Editing a nanobody against TolA

The starting design is a nanobody, a single antibody domain of 126 residues, modelled against the cell envelope biogenesis protein TolA from Alcaligenaceae. The target sequence may represent just one domain of that protein.

Target: MSIIKLSLSAIALSIPAVTFTAHAQTQAPMTNKEIDAQYKADQKKCDGLKGNDKDVCKKEAKATRDNAKADAKQAKKQAESRHDATKEKRNSAYDVAKEKCDAMSGNAKDACMADAKTRYGK

Starting nanobody: QVQLQESGGGLVMTGGSLRLSCAVSGRTFNIYAVAWFRQAPGKEREFVSGMKWNNGSTYSADSVKDRFTISRDKTKNTVYLQMNSLKPEDTAVYYCAAIQSGIPSLISRPGFYDYWGQGTQVTVSS

Predicted structure:
Amino acid sequence: MSIIKLSLSAIALSIPAVTFTAHAQTQAPMTNKEIDAQYKADQKKCDGLKGNDKDVCKKEAKATRDNAKADAKQAKKQAESRHDATKEKRNSAYDVAKEKCDAMSGNAKDACMADAKTRYGK
Amino acid sequence: QVQLQESGGGLVMTGGSLRLSCAVSGRTFNIYAVAWFRQAPGKEREFVSGMKWNNGSTYSADSVKDRFTISRDKTKNTVYLQMNSLKPEDTAVYYCAAIQSGIPSLISRPGFYDYWGQGTQVTVSS
Repeated sequence: MSIIKLSLSAIALSIPAVTFTAHAQTQAPMTNKEIDAQYKADQKKCDGLKGNDKDVCKKEAKATRDNAKADAKQAKKQAESRHDATKEKRNSAYDVAKEKCDAMSGNAKDACMADAKTRYGK
Repeated sequence: QVQLQESGGGLVMTGGSLRLSCAVSGRTFNIYAVAWFRQAPGKEREFVSGMKWNNGSTYSADSVKDRFTISRDKTKNTVYLQMNSLKPEDTAVYYCAAIQSGIPSLISRPGFYDYWGQGTQVTVSS
């Protein structure tokens, strides 16, 4: 009955936009060699067209190659960035744990240090 | 080395629904898209609906986009065509096809598809 329920579209909190998952859907990325081989095959298919259709086909094949290479480069950078951030957070947590051990002495401090190293992979 | 097998065709009344299936097997890692085409007697094959293999993006002909929906079950490598509100004009042999080209403008062009199924008959009666 009430179309006014559509005004709850304000409930379209940024959540749907945040759930944009384009970055998580990719299978194992193609190598540059595989991308170039696919590009070459695509160019051959375009040769079966004439005029503007052929020109559009060639541009689309080039765009597909270039986008695949850009995506692979971005995926590599993101993996490196996440690895570095994880390592930095782990090192900071270990530094805090070490400082807590400094309040101890003797065997208790040694045990605290050994536990901290095990817990944070040191 | 890709095989496609359609099923689900048959006789249906005008206004009815039918769901076609396309089982995709073989070496699928190079497939760019899977699409449905149809061919009525005396007519050329025409594009119905297609789906990009890597991300699930879909494309449909204007004549069916409000009535037909393409979908995929990745776990079974099966592509579906849900056909609603069927009309006598939808009567045709429906083909599933796969293209290895990464060229968007070719998705609707049957002459560029690399692999074809055998087809399944859909007949819509009054």

Numbering runs sequentially along each chain and follows no antibody scheme. All structures and outcomes here are computed, so better and worse describe predictions, with no affinity ever measured.

The nanobody lays its CDR3 loop across a mostly helical patch of TolA. Binder residues Q100, S101 and G102 hydrogen-bond to the target's Q38, D42 and T64, respectively. Further along the loop, I103, P104 and S105 gather around the target's E60, while R109, F112 and D114 meet the target's K45, L49 and D53.

Each round edits the nanobody and compares the result with the parent, the best design so far. Edits are carried forward only when they produce a new parent.

Round 1 tries S105A, and predicted affinity falls sharply. In the parent, S105 hydrogen-bonds to the target's E60 through its backbone and its side chain. Alanine lacks the hydroxyl, and the variant cannot be placed on the target with confidence. Since a hydroxyl is a good donor to a carboxylate, this small group probably helps anchor the loop.

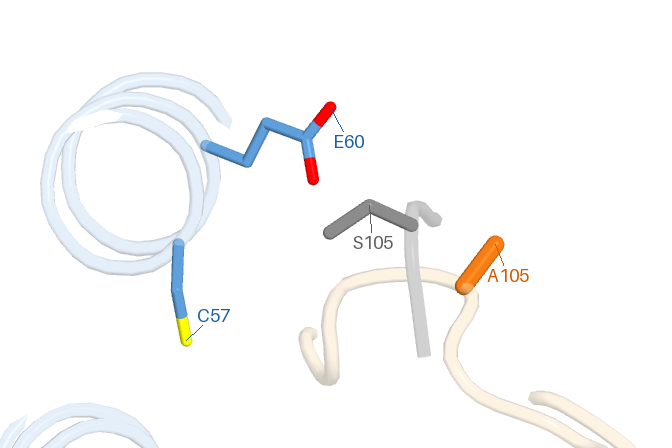
S105A beside the target's C57 and E60, with the old side chain gray, the new one orange and target residues blue, as in all the close-ups. Only one of the repeated predictions is pictured each time, with dashes for its possible hydrogen bonds; some don't hold up in repeat predictions, and the text doesn't count them.

Round 2 makes I103P, which ranks far worse. I103 nestles among the target's D42, C57, E60 and A61, whereas the proline variant has no reliable position. Proline reaches less far and restricts the backbone, so it likely cannot fill the same space.

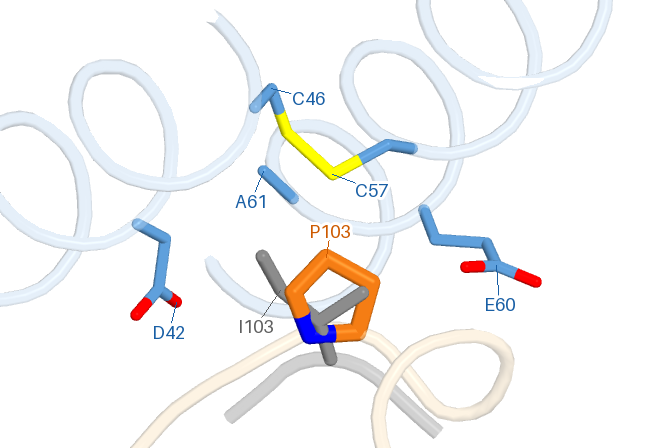
I103P with the target's D42, C46, C57, E60 and A61.

With K52L in round 3, predicted binding is essentially unchanged, and the parent stays. Neither lysine nor leucine at this CDR2 position keeps hold of the target. The nanobody settles a little differently, and its S101 gains a hydrogen bond to the target's K45. An extra contact in a model need not bring a better ranking.

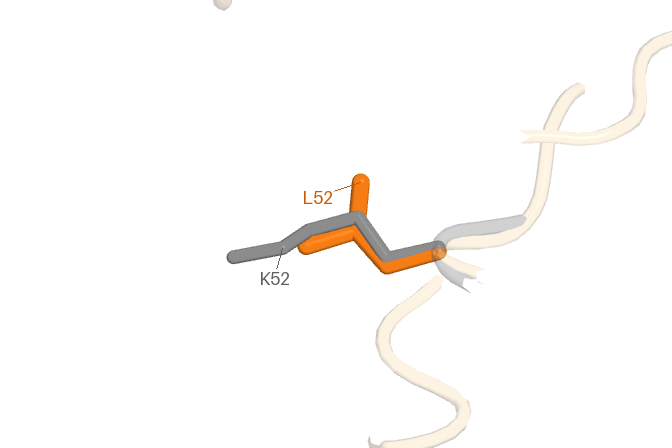
K52L, with the old binder laid onto the new pose and no target residue close enough to draw.

Round 4's edit, P104T, is expected to hurt. P104 rests against the target's E60, and with threonine the arrangement of the complex becomes uncertain. Proline's ring offers a nonpolar surface and also stiffens the loop, and either could be what threonine fails to replace.

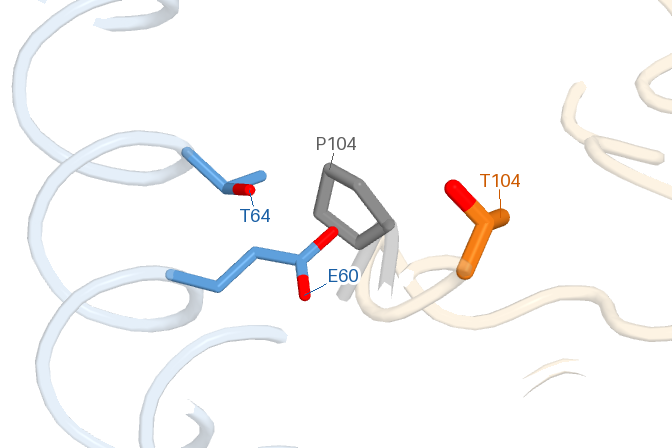
P104T near the target's E60 and T64.

In round 5, L106N makes predicted binding much weaker. L106 only grazes the target's K45, L49 and C57, yet the asparagine variant finds no dependable fit. Those light contacts hardly explain so large a loss. Perhaps leucine shields a nonpolar patch or supports the loop's fold, jobs that suit a polar amide poorly.

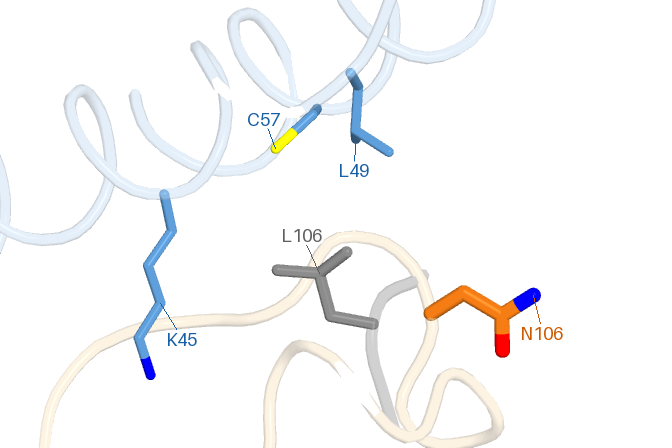
L106N laid onto the earlier design's pose, with the target's K45, L49 and C57.

Round 6 introduces Q100N, and predicted affinity rises. The backbone hydrogen bond from position 100 to the target's Q38 gives way to a faint contact. Elsewhere, however, binder S101 gains a hydrogen bond to the target's K45, and binder L106 settles against the target's C57. Shortening the side chain by one carbon may let the rest of the loop sit better. This variant becomes the parent.

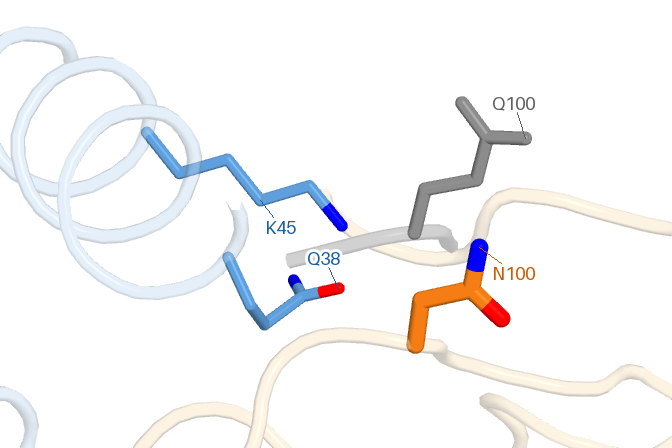
Q100N with the target's Q38 and K45.

Round 7 combines N54T+P104S, and the pair ranks worse. Position 54 has no lasting contact before or after, while S104 only brushes the target's E60, where proline lay against it. The binder repositions: its Y32 and N100 engage the target's Q38 and its L106 meets K45, but its S101 and G102 lose their hydrogen bonds to the target's K45 and T64. Losing proline is the likelier cause, given round 4, though the edits are not separated.

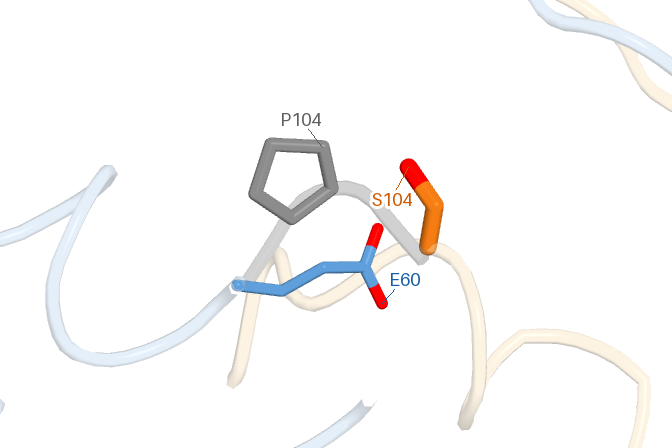
P104S next to the target's E60.

F112L, in round 8, is expected to hurt badly. F112 lies against the target's K45 and L49, and its backbone hydrogen-bonds to that lysine. With leucine, no convincing complex emerges. Both side chains are hydrophobic, so the broad, flat ring seems to matter, perhaps as a cover for the carbon stretch of the lysine.

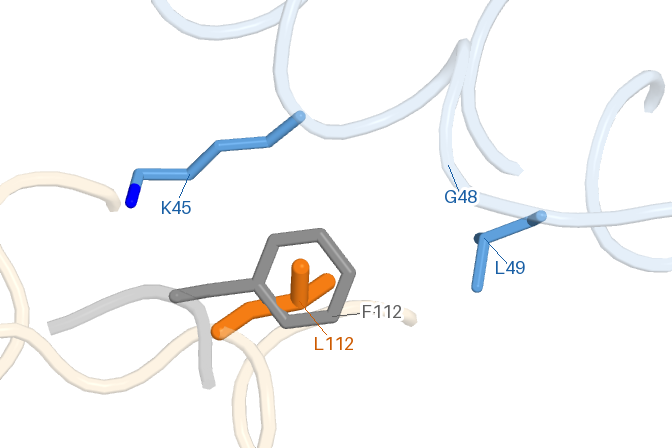
F112L with the target's K45, G48 and L49.

Round 9 tests N100I, and predicted binding is weaker. Isoleucine skims the target's Q38 much as asparagine does, but binder L106 loses its contact with the target's C57. The branched, nonpolar side chain may disturb how the loop sits, with the cost appearing several residues away.

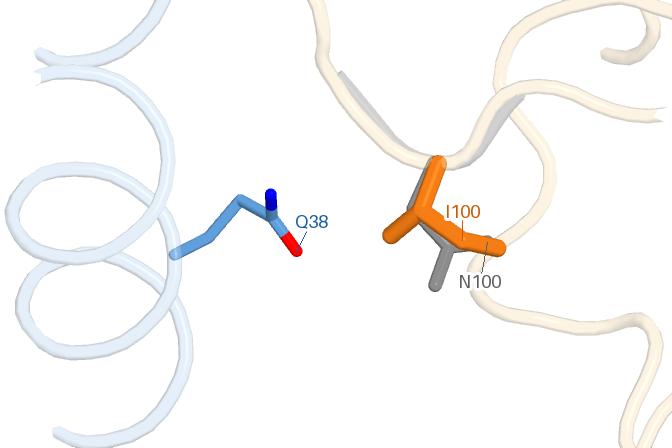
N100I near the target's Q38, with the old binder laid onto the new pose.

Predicted affinity drops steeply with D114W in round 10. D114 forms a salt bridge with the target's K45, and the tryptophan variant cannot be positioned reliably. The edit removes a complementary charge and adds a bulky ring, and both may contribute.

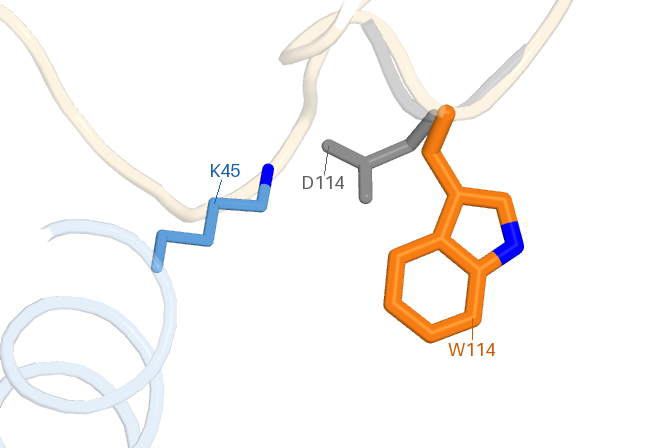
D114W laid onto the earlier design's pose, beside the target's K45.

Round 11 brings I103G, which ranks far worse. Glycine has no side chain to put among the target's D42, C57, E60 and A61, and the modelled fit becomes unreliable. Rigid proline and flexible glycine both fare badly here, which suggests that their shared shortcoming is the loss of isoleucine's nonpolar bulk.

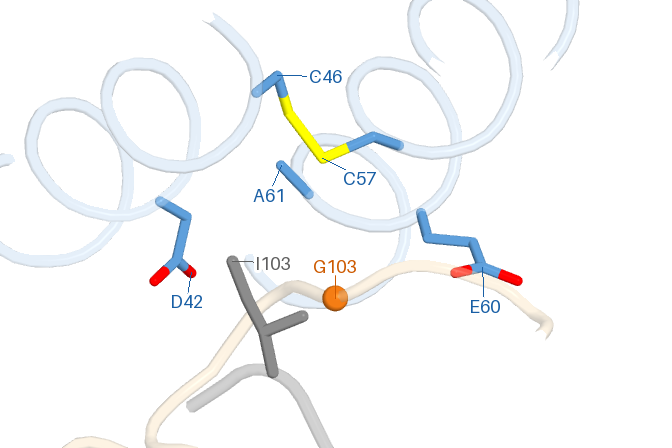
I103G with the target's D42, C46, C57, E60 and A61.

In round 12, S57T+D114P lowers predicted affinity. Binder position 57 stays out of steady contact, and P114 gives up the salt bridge to the target's K45. As the nanobody moves, its S101 and F112 also lose hydrogen bonds to that lysine. New ones, from binder N100 to the target's Q38 and K45 and from binder G102 to the target's D42, do not compensate. The missing charge is a plausible cause, although S57T cannot be excluded.

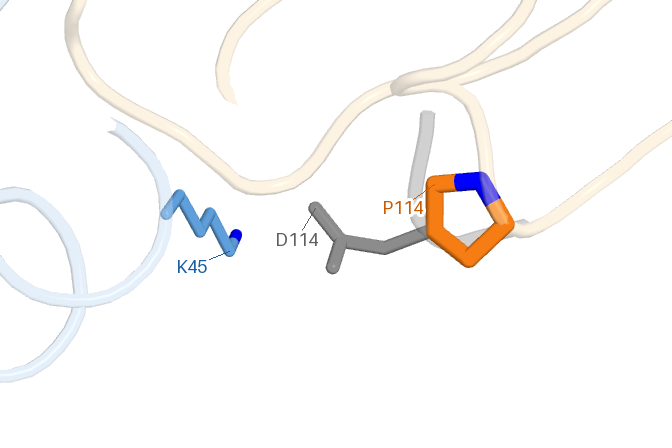
D114P beside the target's K45.

Round 13 pairs G102D+R109G, and predicted binding is far weaker. In the parent, the backbone of G102 hydrogen-bonds to the target's T64, while R109 leans on the target's L49 and forms a salt bridge with its D53. The variant has no trustworthy placement. It removes that bridge and brings an acid near the target's acidic D42, so either edit could be responsible.

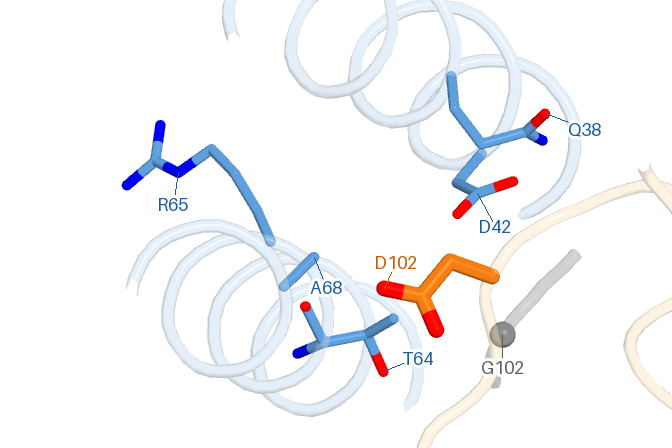
G102D laid onto the earlier design's pose, with the target's Q38, D42, T64, R65 and A68.

Round 14 makes G102S, which is expected to help. Serine keeps only a slight contact with the target's T64, and the backbone hydrogen bond goes. The nanobody tilts into a different fit, with its Y32 resting on and hydrogen-bonding to the target's Q38, which the backbone of binder N100 also engages. Meanwhile, binder S101 lets go of the target's K45, and binder I103 of C57. Serine may steady the loop in a favorable shape, but this trade of contacts does not clearly explain the gain. The new parent carries Q100N+G102S.

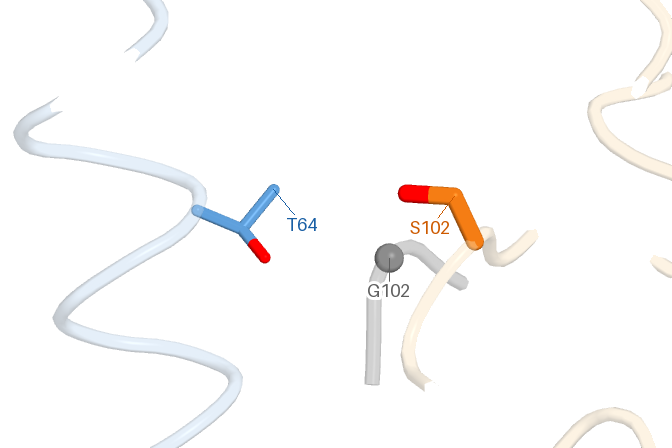
G102S next to the target's T64.

R109F ranks far worse in round 15. Arginine lies along the target's L49 and pairs its charge with the target's D53, whereas phenylalanine holds on to neither. A long, positive side chain appears to suit this spot because it offers both a carbon stem and a charged tip. The loss of arginine could therefore account for round 13 as well.

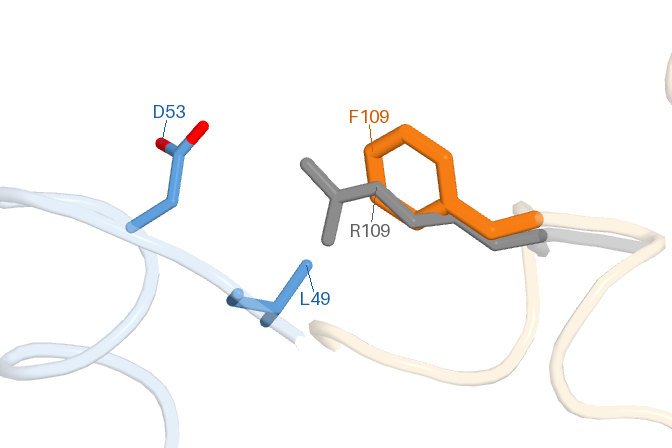
R109F with the target's L49 and D53.

With S105R in round 16, predicted affinity falls a long way. S105 sits against the target's C57 and hydrogen-bonds to its E60, and the arginine variant has no well-defined fit. Arginine might seem a natural partner for glutamate, but there is probably too little room. Together with round 1, this points to a need for something both small and able to hydrogen-bond.

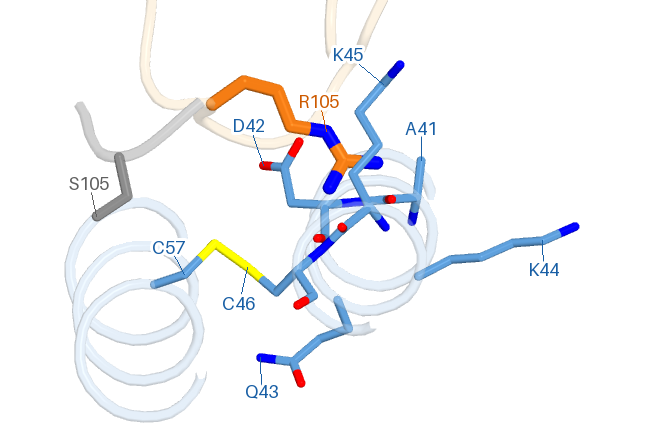
S105R laid onto the earlier design's pose, with the target's A41, D42, Q43, K44, K45, C46 and C57.

Round 17 tries Y32K+S108R, and predicted binding is stronger. In CDR1, K32 still lies against the target's Q38 but lacks tyrosine's hydrogen bond to it and its contact with the target's M30. Position 108 makes no persistent contact as serine or arginine. The contacts do not explain the improvement. Added positive charge might suit the acidic residues at the site, but neither edit can be credited alone. Both pass into the parent.

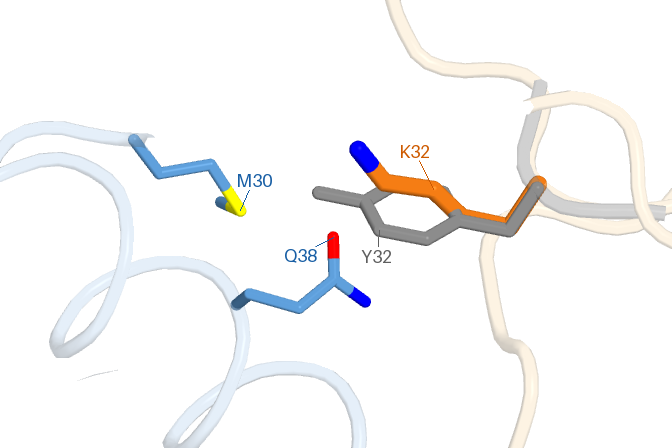
Y32K with the target's M30 and Q38.

Round 18 combines S102A+L106T, which is expected to hurt greatly. In the parent, S102 just reaches the target's T64, and L106 presses against the target's K45 and C57. The variant cannot be seated with confidence. A shorter, more polar residue at 106 recalls round 5, but S102A may share the blame.

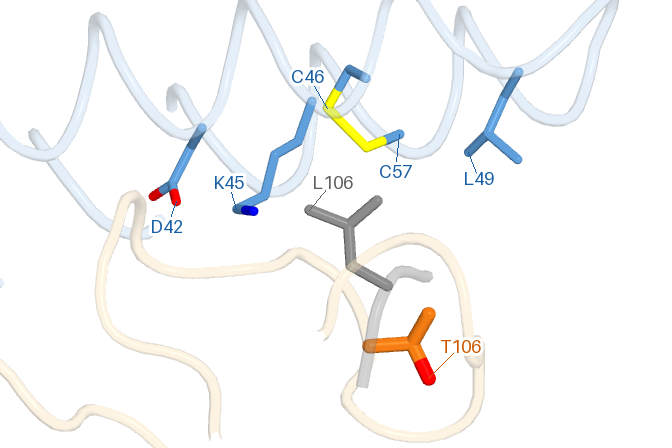
L106T laid onto the earlier design's pose, with the target's D42, K45, C46, L49 and C57.

The best design overall is the one from round 17, carrying Y32K+Q100N+G102S+S108R. It ranks far better than the start, although its predicted interface is only moderately confident.

Final nanobody: QVQLQESGGGLVMTGGSLRLSCAVSGRTFNIKAVAWFRQAPGKEREFVSGMKWNNGSTYSADSVKDRFTISRDKTKNTVYLQMNSLKPEDTAVYYCAAINSSIPSLIRRPGFYDYWGQGTQVTVSS

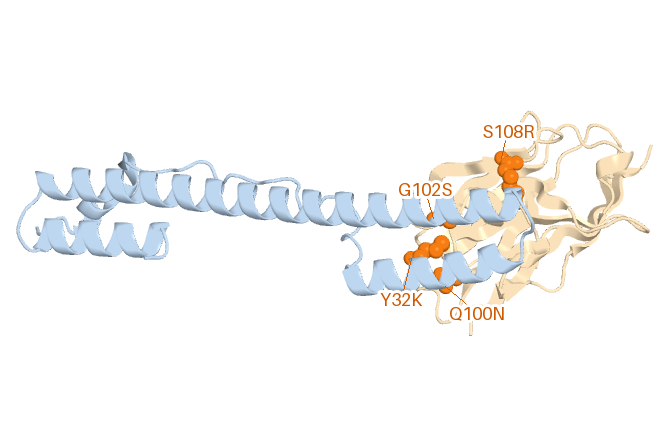
The final complex, with the target pale blue, the binder pale orange and side chains that differ from the start as orange spheres.

For this target, the predictions favor an interface carried by CDR3, with a nonpolar center and matched charges nearby. The binder needs isoleucine's bulk at 103, against the target's D42, E60, A61 and T64, and leucine at 106, against K45 and C57. An aromatic ring at binder position 112 covers the target's K45, G48 and L49. Proline at 104 and a small hydroxyl at 105 suit the target's E60. Arginine at binder position 109 and aspartate at 114 complement the target's D53 and K45, respectively.

The predicted gains lie around that core: asparagine at binder position 100, near the target's Q38, serine at 102, and lysine at 32 together with arginine at 108. The models argue against shrinking the nonpolar side chains or making them polar, replacing P104, stripping or crowding the hydroxyl at 105, putting isoleucine at 100, and giving up either salt bridge.